The target is a response regulator from Bacteroidota, or possibly one domain of it. Proteins of this family relay signals in bacterial two-component systems.

Target sequence: MLKVLIVDDDNDLLEMVSLILQTHGMEVLSLNDHTDFFTALSNYKPDLVVLDIYLNDADGRELCRQLKKTEEFSGTPVLLYSAGHISPSSIEDCQANDFLQKPFNISVLLNRIHQQVPQPG

The starting binder is a 69-residue miniprotein: NSNSEEEKKLKELIRQLMAKAIELADQLMAVIEKAKKRGKETEEQRKERIRLKRKVLIYLKTIKELMNQ

Folding the sequences together gives this model.
Amino acid sequence: MLKVLIVDDDNDLLEMVSLILQTHGMEVLSLNDHTDFFTALSNYKPDLVVLDIYLNDADGRELCRQLKKTEEFSGTPVLLYSAGHISPSSIEDCQANDFLQKPFNISVLLNRIHQQVPQPG
Amino acid sequence: NSNSEEEKKLKELIRQLMAKAIELADQLMAVIEKAKKRGKETEEQRKERIRLKRKVLIYLKTIKELMNQ
Repeated sequence: MLKVLIVDDDNDLLEMVSLILQTHGMEVLSLNDHTDFFTALSNYKPDLVVLDIYLNDADGRELCRQLKKTEEFSGTPVLLYSAGHISPSSIEDCQANDFLQKPFNISVLLNRIHQQVPQPG
Repeated sequence: NSNSEEEKKLKELIRQLMAKAIELADQLMAVIEKAKKRGKETEEQRKERIRLKRKVLIYLKTIKELMNQ
């Protein structure tokens, strides 16, 4: 079962997306801020991270950069998303694996998750 | 046989409900982001957000119950 960590400070979006991923057979841990992000990475050991760029007290690109610099987690795919205008170079610089512009179709998110972590064969 | 036909009907119902839940979820995300772009949620946007969220949750709860049969 695929384990997904999702971080978003919008509780409605967080709850909705988490439930949809769960009904598609994923295990989900959701965080509504960045405070416990690295503790969750260590304890939950997700297969993939879905991360909003604009969090109240943090930037998801910086969290992604720190994740990728940490040897234990550097192989974990990170999908960033944002409503704001985000330069492609800032996505590349933080080593994120993918980026989605909000609003996006939920089916696109599902497909992008499976592209990053294909089911074994 | 009738059991296989009932299973096909159940799977098709779940598929139809999931498609509807996803359509409503897309609408909910659009409402959320439109309100953020303005910087202030109007009362009309708040009502629509709450309405859409409630519908999405009902569909997903129903789907979960059907999948557990």

The site runs along a target helix, from acidic Asp12 and Glu15 past hydrophobic Leu13, Met16, Leu19 and Ile20 to Thr23 and His24. It also takes in nearby Asp10 and the stretch from Lys102 to Ile106. The binder faces it with two helices.

All structures and outcomes here are computed predictions, untested by experiment. Each round makes substitutions in the working design, the best one so far, and is compared with it.

## Round 1: Met18Tyr and Met29Val

On the binder's first helix, Met18 rests against the target's His24, and Met29 against its Leu13, Pro103 and Phe104. The variant is probably a much weaker binder and is dropped. Tyr18 adds a hydrogen bond to His24, but Val29 reaches only Pro103. A short, branched side chain may leave this hydrophobic patch underfilled, though either substitution could contribute.

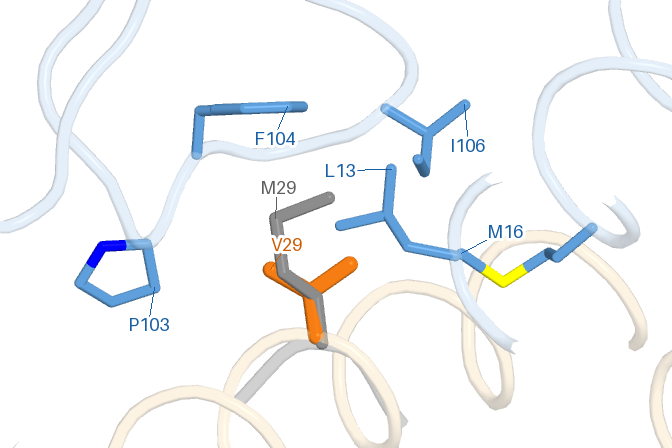
Met29Val beside target Leu13, Pro103 and Phe104, with the old side chain gray, the new one orange and target residues blue. These views use one predicted model apiece and draw its polar contacts as dashes; the text follows the consensus of the predictions, so the two can differ.

## Round 2: Asp26Glu and Met29Tyr

Binder Asp26 lies against the target's Asn105 and hydrogen-bonds to its Ile106 backbone, while Met29 covers the neighboring hydrophobic patch. Predicted affinity falls sharply, and the pair is discarded. No reliable bound arrangement emerges, so new contacts cannot be read. Glutamate may be too long for the backbone bond, or tyrosine too rigid and bulky for the patch.

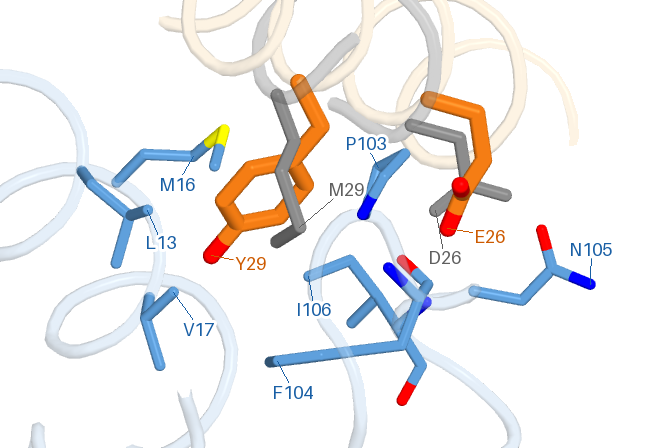
Met29Tyr and Asp26Glu, overlaid on the earlier pose near target Leu13 and Pro103 through Ile106.

## Round 3: Met18His and Glu33Tyr

Binder Met18 touches target His24, and Glu33, further along the first helix, forms a salt bridge with target Lys102. The new sequence is predicted to bind about as tightly and is not kept. His18 hydrogen-bonds to target Thr23. Tyr33 hydrogen-bonds to Lys102 and leans on target Ala83 and Pro103, which may make up for the lost salt bridge.

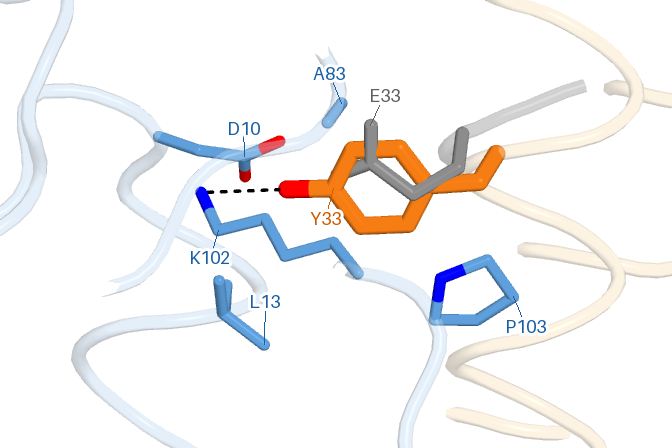
Glu33Tyr near target Ala83, Lys102 and Pro103.

## Round 4: Asp26Asn and Met67Lys

Binder Asp26 bonds to the target's Ile106 backbone, while Met67, near the end of the second helix, only grazes target Thr23. The pair is a probable improvement and becomes the working design. Asn26 keeps the backbone bond and adds one to target Asn105, and Lys67 bonds to the Thr23 backbone. Unlike a carboxylate, asparagine's amide can donate as well as accept hydrogen bonds, which may suit this spot, but either substitution could supply the gain.

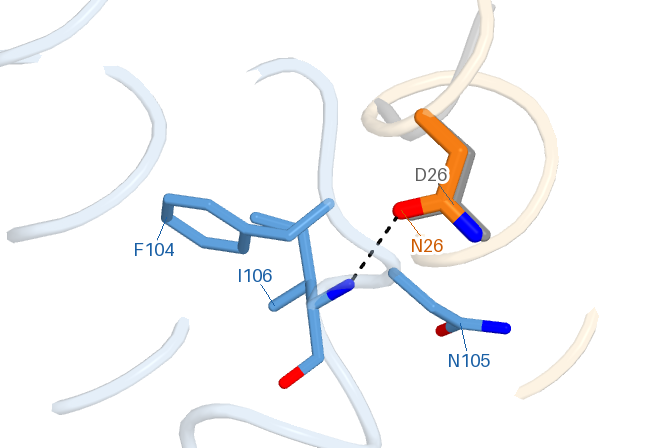
Asp26Asn beside target Phe104, Asn105 and Ile106.

## Round 5: Lys36Tyr and Arg49Lys

Binder Lys36, on the first helix, forms a salt bridge with target Asp10, and Arg49, on the second, forms one with target Asp12. The substitutions make the binder less sticky in the prediction and are set aside. Lys49 preserves its bridge, whereas Tyr36 gives up Asp10 to rest on target Ala83. That lost charge pair is a plausible cause.

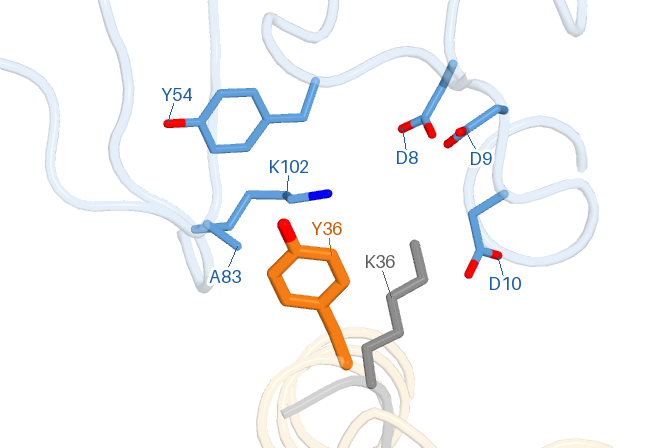
Lys36Tyr near target Asp10, Ala83 and Lys102.

## Round 6: Asn26Asp and Lys36Glu

Binder Asn26 hydrogen-bonds to target Asn105 and Ile106. Lys36 pairs with target Asp10 but also sits near the like-charged target Lys102. This variant is probably far weaker, so both original residues stay. Asp26 loses the Asn105 bond. Glu36 bridges to Lys102, but binder Glu33 loses its own bridge there, and Glu36 now faces negative Asp10. The reversal appears to exchange attraction for repulsion beside the target's acidic residues.

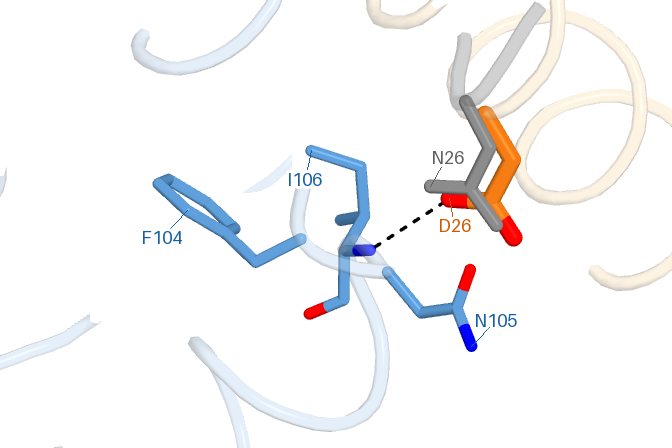
Asn26Asp beside target Phe104, Asn105 and Ile106.

## Round 7: Met18Tyr and Lys53Asn

Binder Met18 contacts target Thr23 and His24, and Lys53, on the second helix, bridges to target Asp12 and Glu15. Expected affinity declines steeply, with no trustworthy pose, and the variant is rejected. Short, neutral asparagine cannot form those bridges, but Tyr18 is suspect too, having now appeared in two large setbacks.

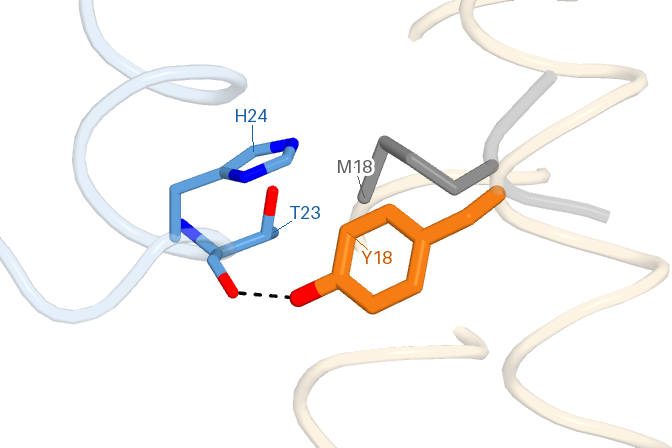
Met18Tyr beside target Thr23 and His24.

## Round 8: Ala25Gly and Ile63Val

Binder Ala25, on the first helix, sits against target Met16, while Ile63, on the second, brushes target Thr23. The modelled binding tightens, and both substitutions carry forward. Gly25 and Val63 hardly touch the target, but binder Ile22 now meets target His24 and binder Ile32 meets target Leu13. Smaller side chains may let the helices settle more snugly, although glycine usually costs a helix some stability.

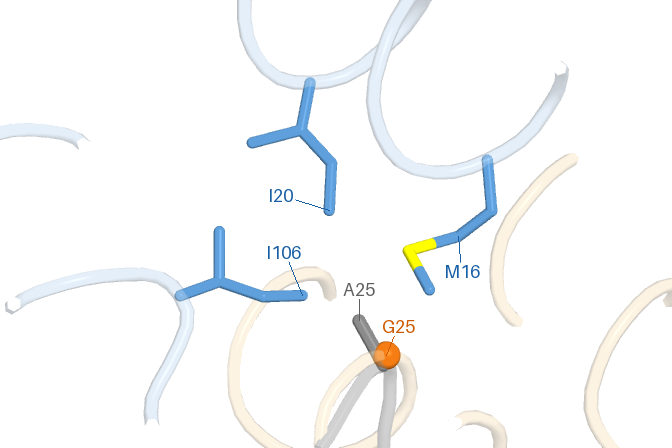
Ala25Gly near target Met16, Ile20 and Ile106.

## Round 9: Leu28Phe and Met29Ser

Binder Leu28 lies on target Met16, and Met29 spans target Leu13, Pro103, Phe104 and Ile106. The prediction is a severe impairment, and neither substitution is retained. Phe28 touches Met16 and target Asp12, but Ser29 only skims Leu13 and Pro103. As with valine, shortening position 29 strips away hydrophobic contact, the likeliest source of the damage.

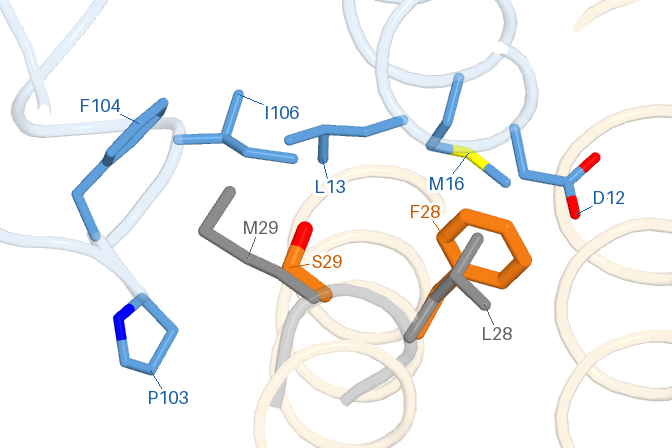
Met29Ser and Leu28Phe near target Asp12, Leu13, Met16, Pro103 and Phe104.

## Round 10: Ala21Lys and Arg49His

Binder Ala21, on the first helix, just reaches target Ile20, and Arg49 pairs with target Asp12. The binder is predicted to become far less sticky, so the working design stands. No dependable complex is found. Lysine may put a charge against hydrophobic surface, while histidine, shorter and mostly neutral, is a poor replacement in a salt bridge.

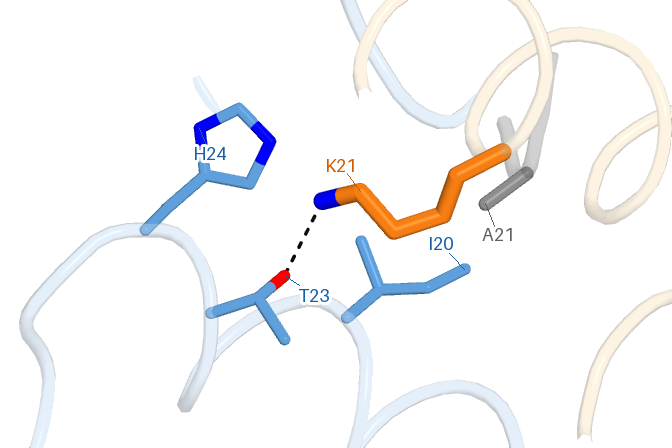
Ala21Lys near target Ile20, Thr23 and His24.

## Round 11: Met18Ser and Ala21Leu

Binder Met18 rests on target Thr23 and His24, with Ala21 at the fringe of target Ile20. The variant is probably an equally good binder and is not adopted. Ser18 makes no lasting contact, while Leu21 settles onto Ile20. A loss and a gain may cancel, or neither position may contribute much.

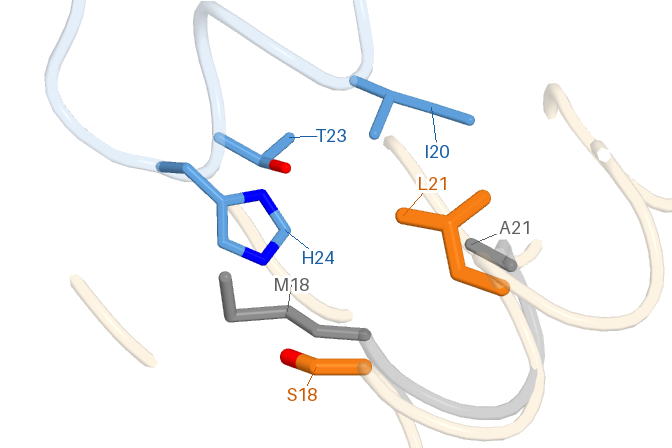
Ala21Leu and Met18Ser near target Ile20, Thr23 and His24.

## Round 12: Glu33Arg and Lys67His

Binder Glu33 pairs with target Lys102, and Lys67 bonds to the target's Thr23 backbone. Computed affinity drops a long way, the pose is uncertain, and the pair is abandoned. Arginine would bring positive charge up to Lys102, with binder Lys36 already nearby. Histidine may also be too short to reach Thr23.

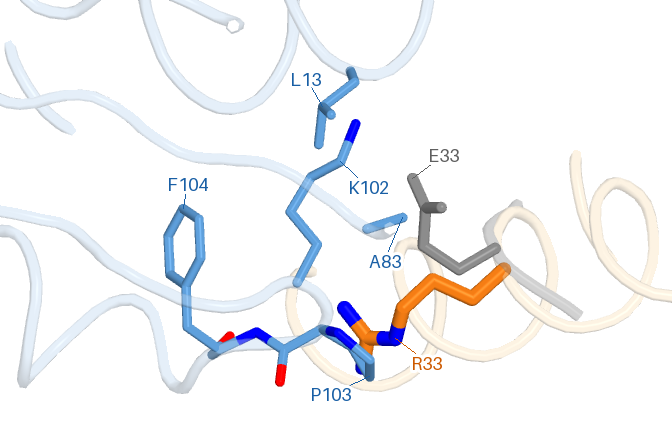
Glu33Arg, overlaid on the earlier pose near target Ala83, Lys102 and Pro103.

## Round 13: Ile22Val and Leu28Glu

On the binder's first helix, Ile22 touches target His24 and Leu28 touches target Met16. This sequence is expected to bind much more loosely and goes no further. The binder takes a different pose, in which neither new residue holds a consistent contact. The cost of burying glutamate against Met16 could explain the move, though trimming Ile22 may add to it.

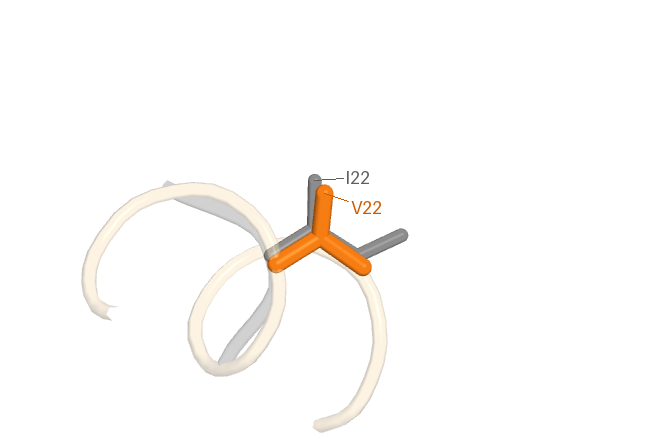
Ile22Val, with the old binder overlaid on the new pose and no target residue close enough to draw.

## Round 14: Met18Gln and Leu60Ala

Binder Met18 contacts target Thr23 and His24, while Leu60, on the second helix, covers target Leu19, Ile20 and Thr23. The result is a probable improvement and becomes the working design. Gln18 hydrogen-bonds to the Thr23 backbone and stays against His24. Ala60 keeps only light contact, but binder Val56 now reaches Ile20 and binder Met29 reaches target Met16. Removing bulk may allow a closer fit, though its effect cannot be separated from the new bond's.

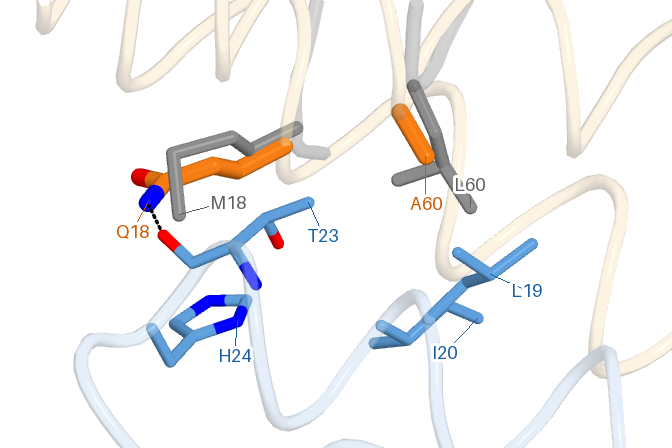
Leu60Ala and Met18Gln along target Leu19, Ile20, Thr23 and His24.

## Round 15: Ile32Lys and Lys67Arg

Binder Ile32 lies against target Asp10, Asp12 and Leu13, and Lys67 bonds to the target's Thr23 backbone. The substitutions reduce predicted stickiness and are left behind. Arg67 keeps the backbone bond. Lys32 bridges to both aspartates but leaves Leu13, and binder Met29 slips off target Met16. The added salt bridges apparently do not repay the lost hydrophobic packing.

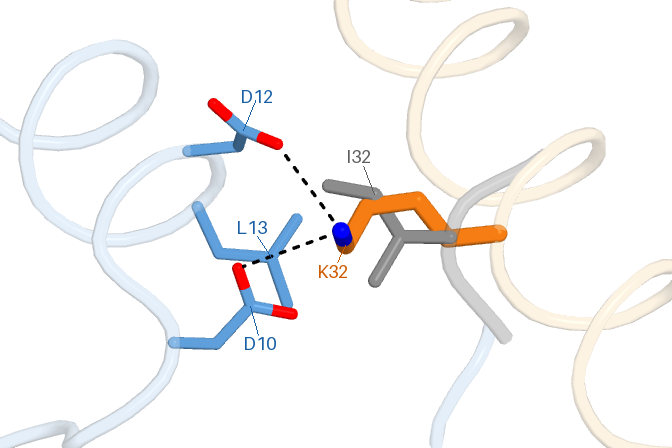
Ile32Lys beside target Asp10, Asp12 and Leu13.

## Round 16: Ala30Val and Val56Ile

Binder Ala30, on the first helix, grazes target Pro103, and Val56, on the second, touches target Met16 and Ile20. The variant probably binds about as well, and the working design is unchanged. Val30 makes firmer contact with Pro103, but Ile56 loses Ile20, and binder Lys53 lets go of target Glu15. The extra bulk seems to redistribute contacts without improving the fit.

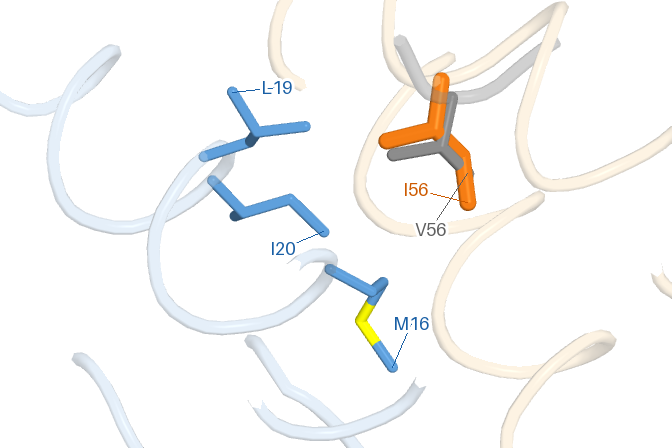
Val56Ile near target Met16, Leu19 and Ile20.

## Round 17: Glu33Asp and Lys53Leu

Binder Glu33 bridges to target Lys102, and Lys53 to target Asp12 and Glu15. Predicted affinity is essentially level, and the pair is not taken up. All those bridges disappear. Asp33 rests on target Pro103, while Leu53 lies along Asp12 and Glu15 and adds target Met16. Packing may therefore stand in for charge at position 53, something the asparagine tried earlier is less able to offer.

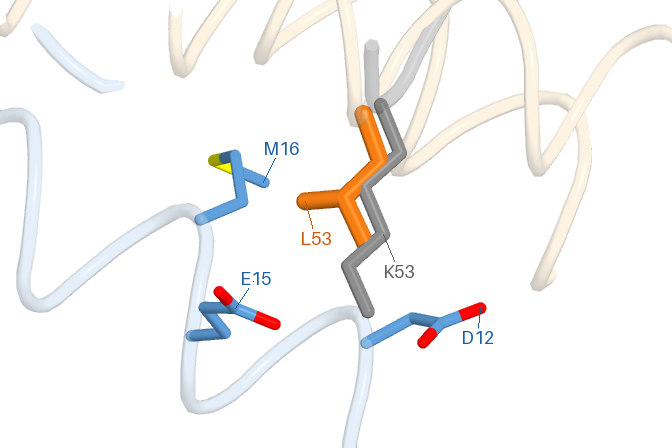
Lys53Leu beside target Asp12, Glu15 and Met16.

## Round 18: Arg49Asp and Lys53Arg

Binder Arg49 and Lys53 both pair with target Asp12, and Lys53 also reaches target Glu15. The sequence is predicted to bind far more loosely and is discarded. Arg53 holds Asp12 but loses Glu15, while Asp49 places a negative charge beside Asp12. Since the Glu15 bridge has been lost before at little apparent cost, that repulsion is the likelier cause.

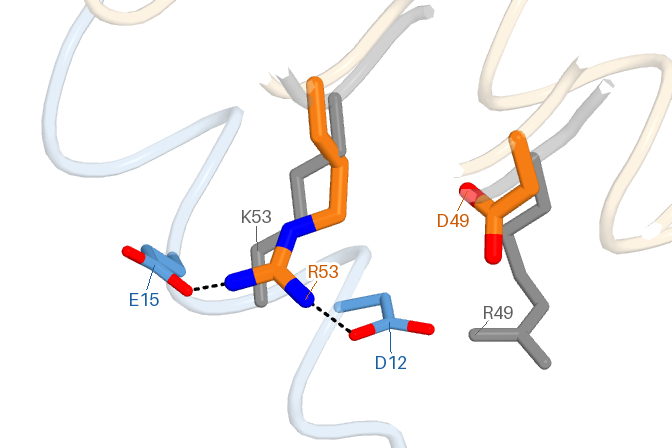
Lys53Arg and Arg49Asp near target Asp12 and Glu15.

## The final design

The best design comes from round 14 and carries Met18Gln, Ala25Gly, Asp26Asn, Leu60Ala, Ile63Val and Met67Lys. It is predicted to bind far better than the start, with a confidently modelled interface.

Final sequence: NSNSEEEKKLKELIRQLQAKAIELGNQLMAVIEKAKKRGKETEEQRKERIRLKRKVLIYAKTVKELKNQ

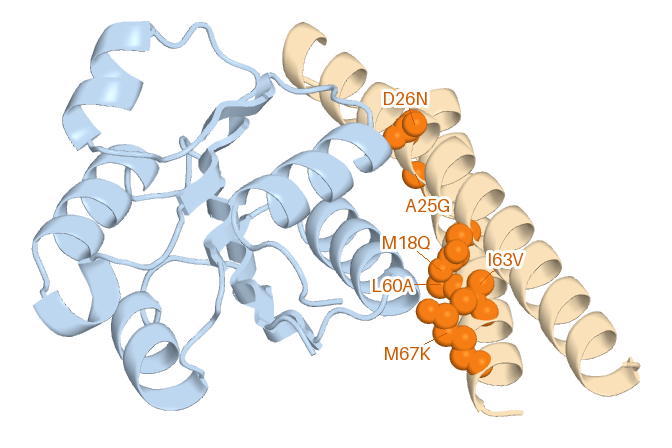
The final complex, with the target pale blue, the binder pale orange and side chains changed from the start as orange spheres.

## What this target wants

Because substitutions came in pairs, these preferences are inferences. The predictions favor a hydrophobic center built around binder Met29, whose flexible chain reaches target Leu13, Met16, Pro103, Phe104 and Ile106. Binder Ile22, Leu28, Ile32 and Val56 support it. Small residues at binder positions 25, 60 and 63 accompany gains, so more bulk is not automatically useful.

Around that center, they favor hydrogen bonds from binder Asn26 to target Asn105 and Ile106, and from binder Gln18 and Lys67 to the target's Thr23 backbone. Positive side chains suit binder positions 36 and 49, facing target Asp10 and Asp12. Binder positions 33 and 53 are more forgiving, and can apparently trade their salt bridges for packing.

The predictions argue against replacing binder Met29, putting tyrosine at 18, or introducing charge at 21, 28 or 32. They also disfavor like charges facing each other: an acid at binder position 36 or 49, or arginine at 33 beside the target's Lys102.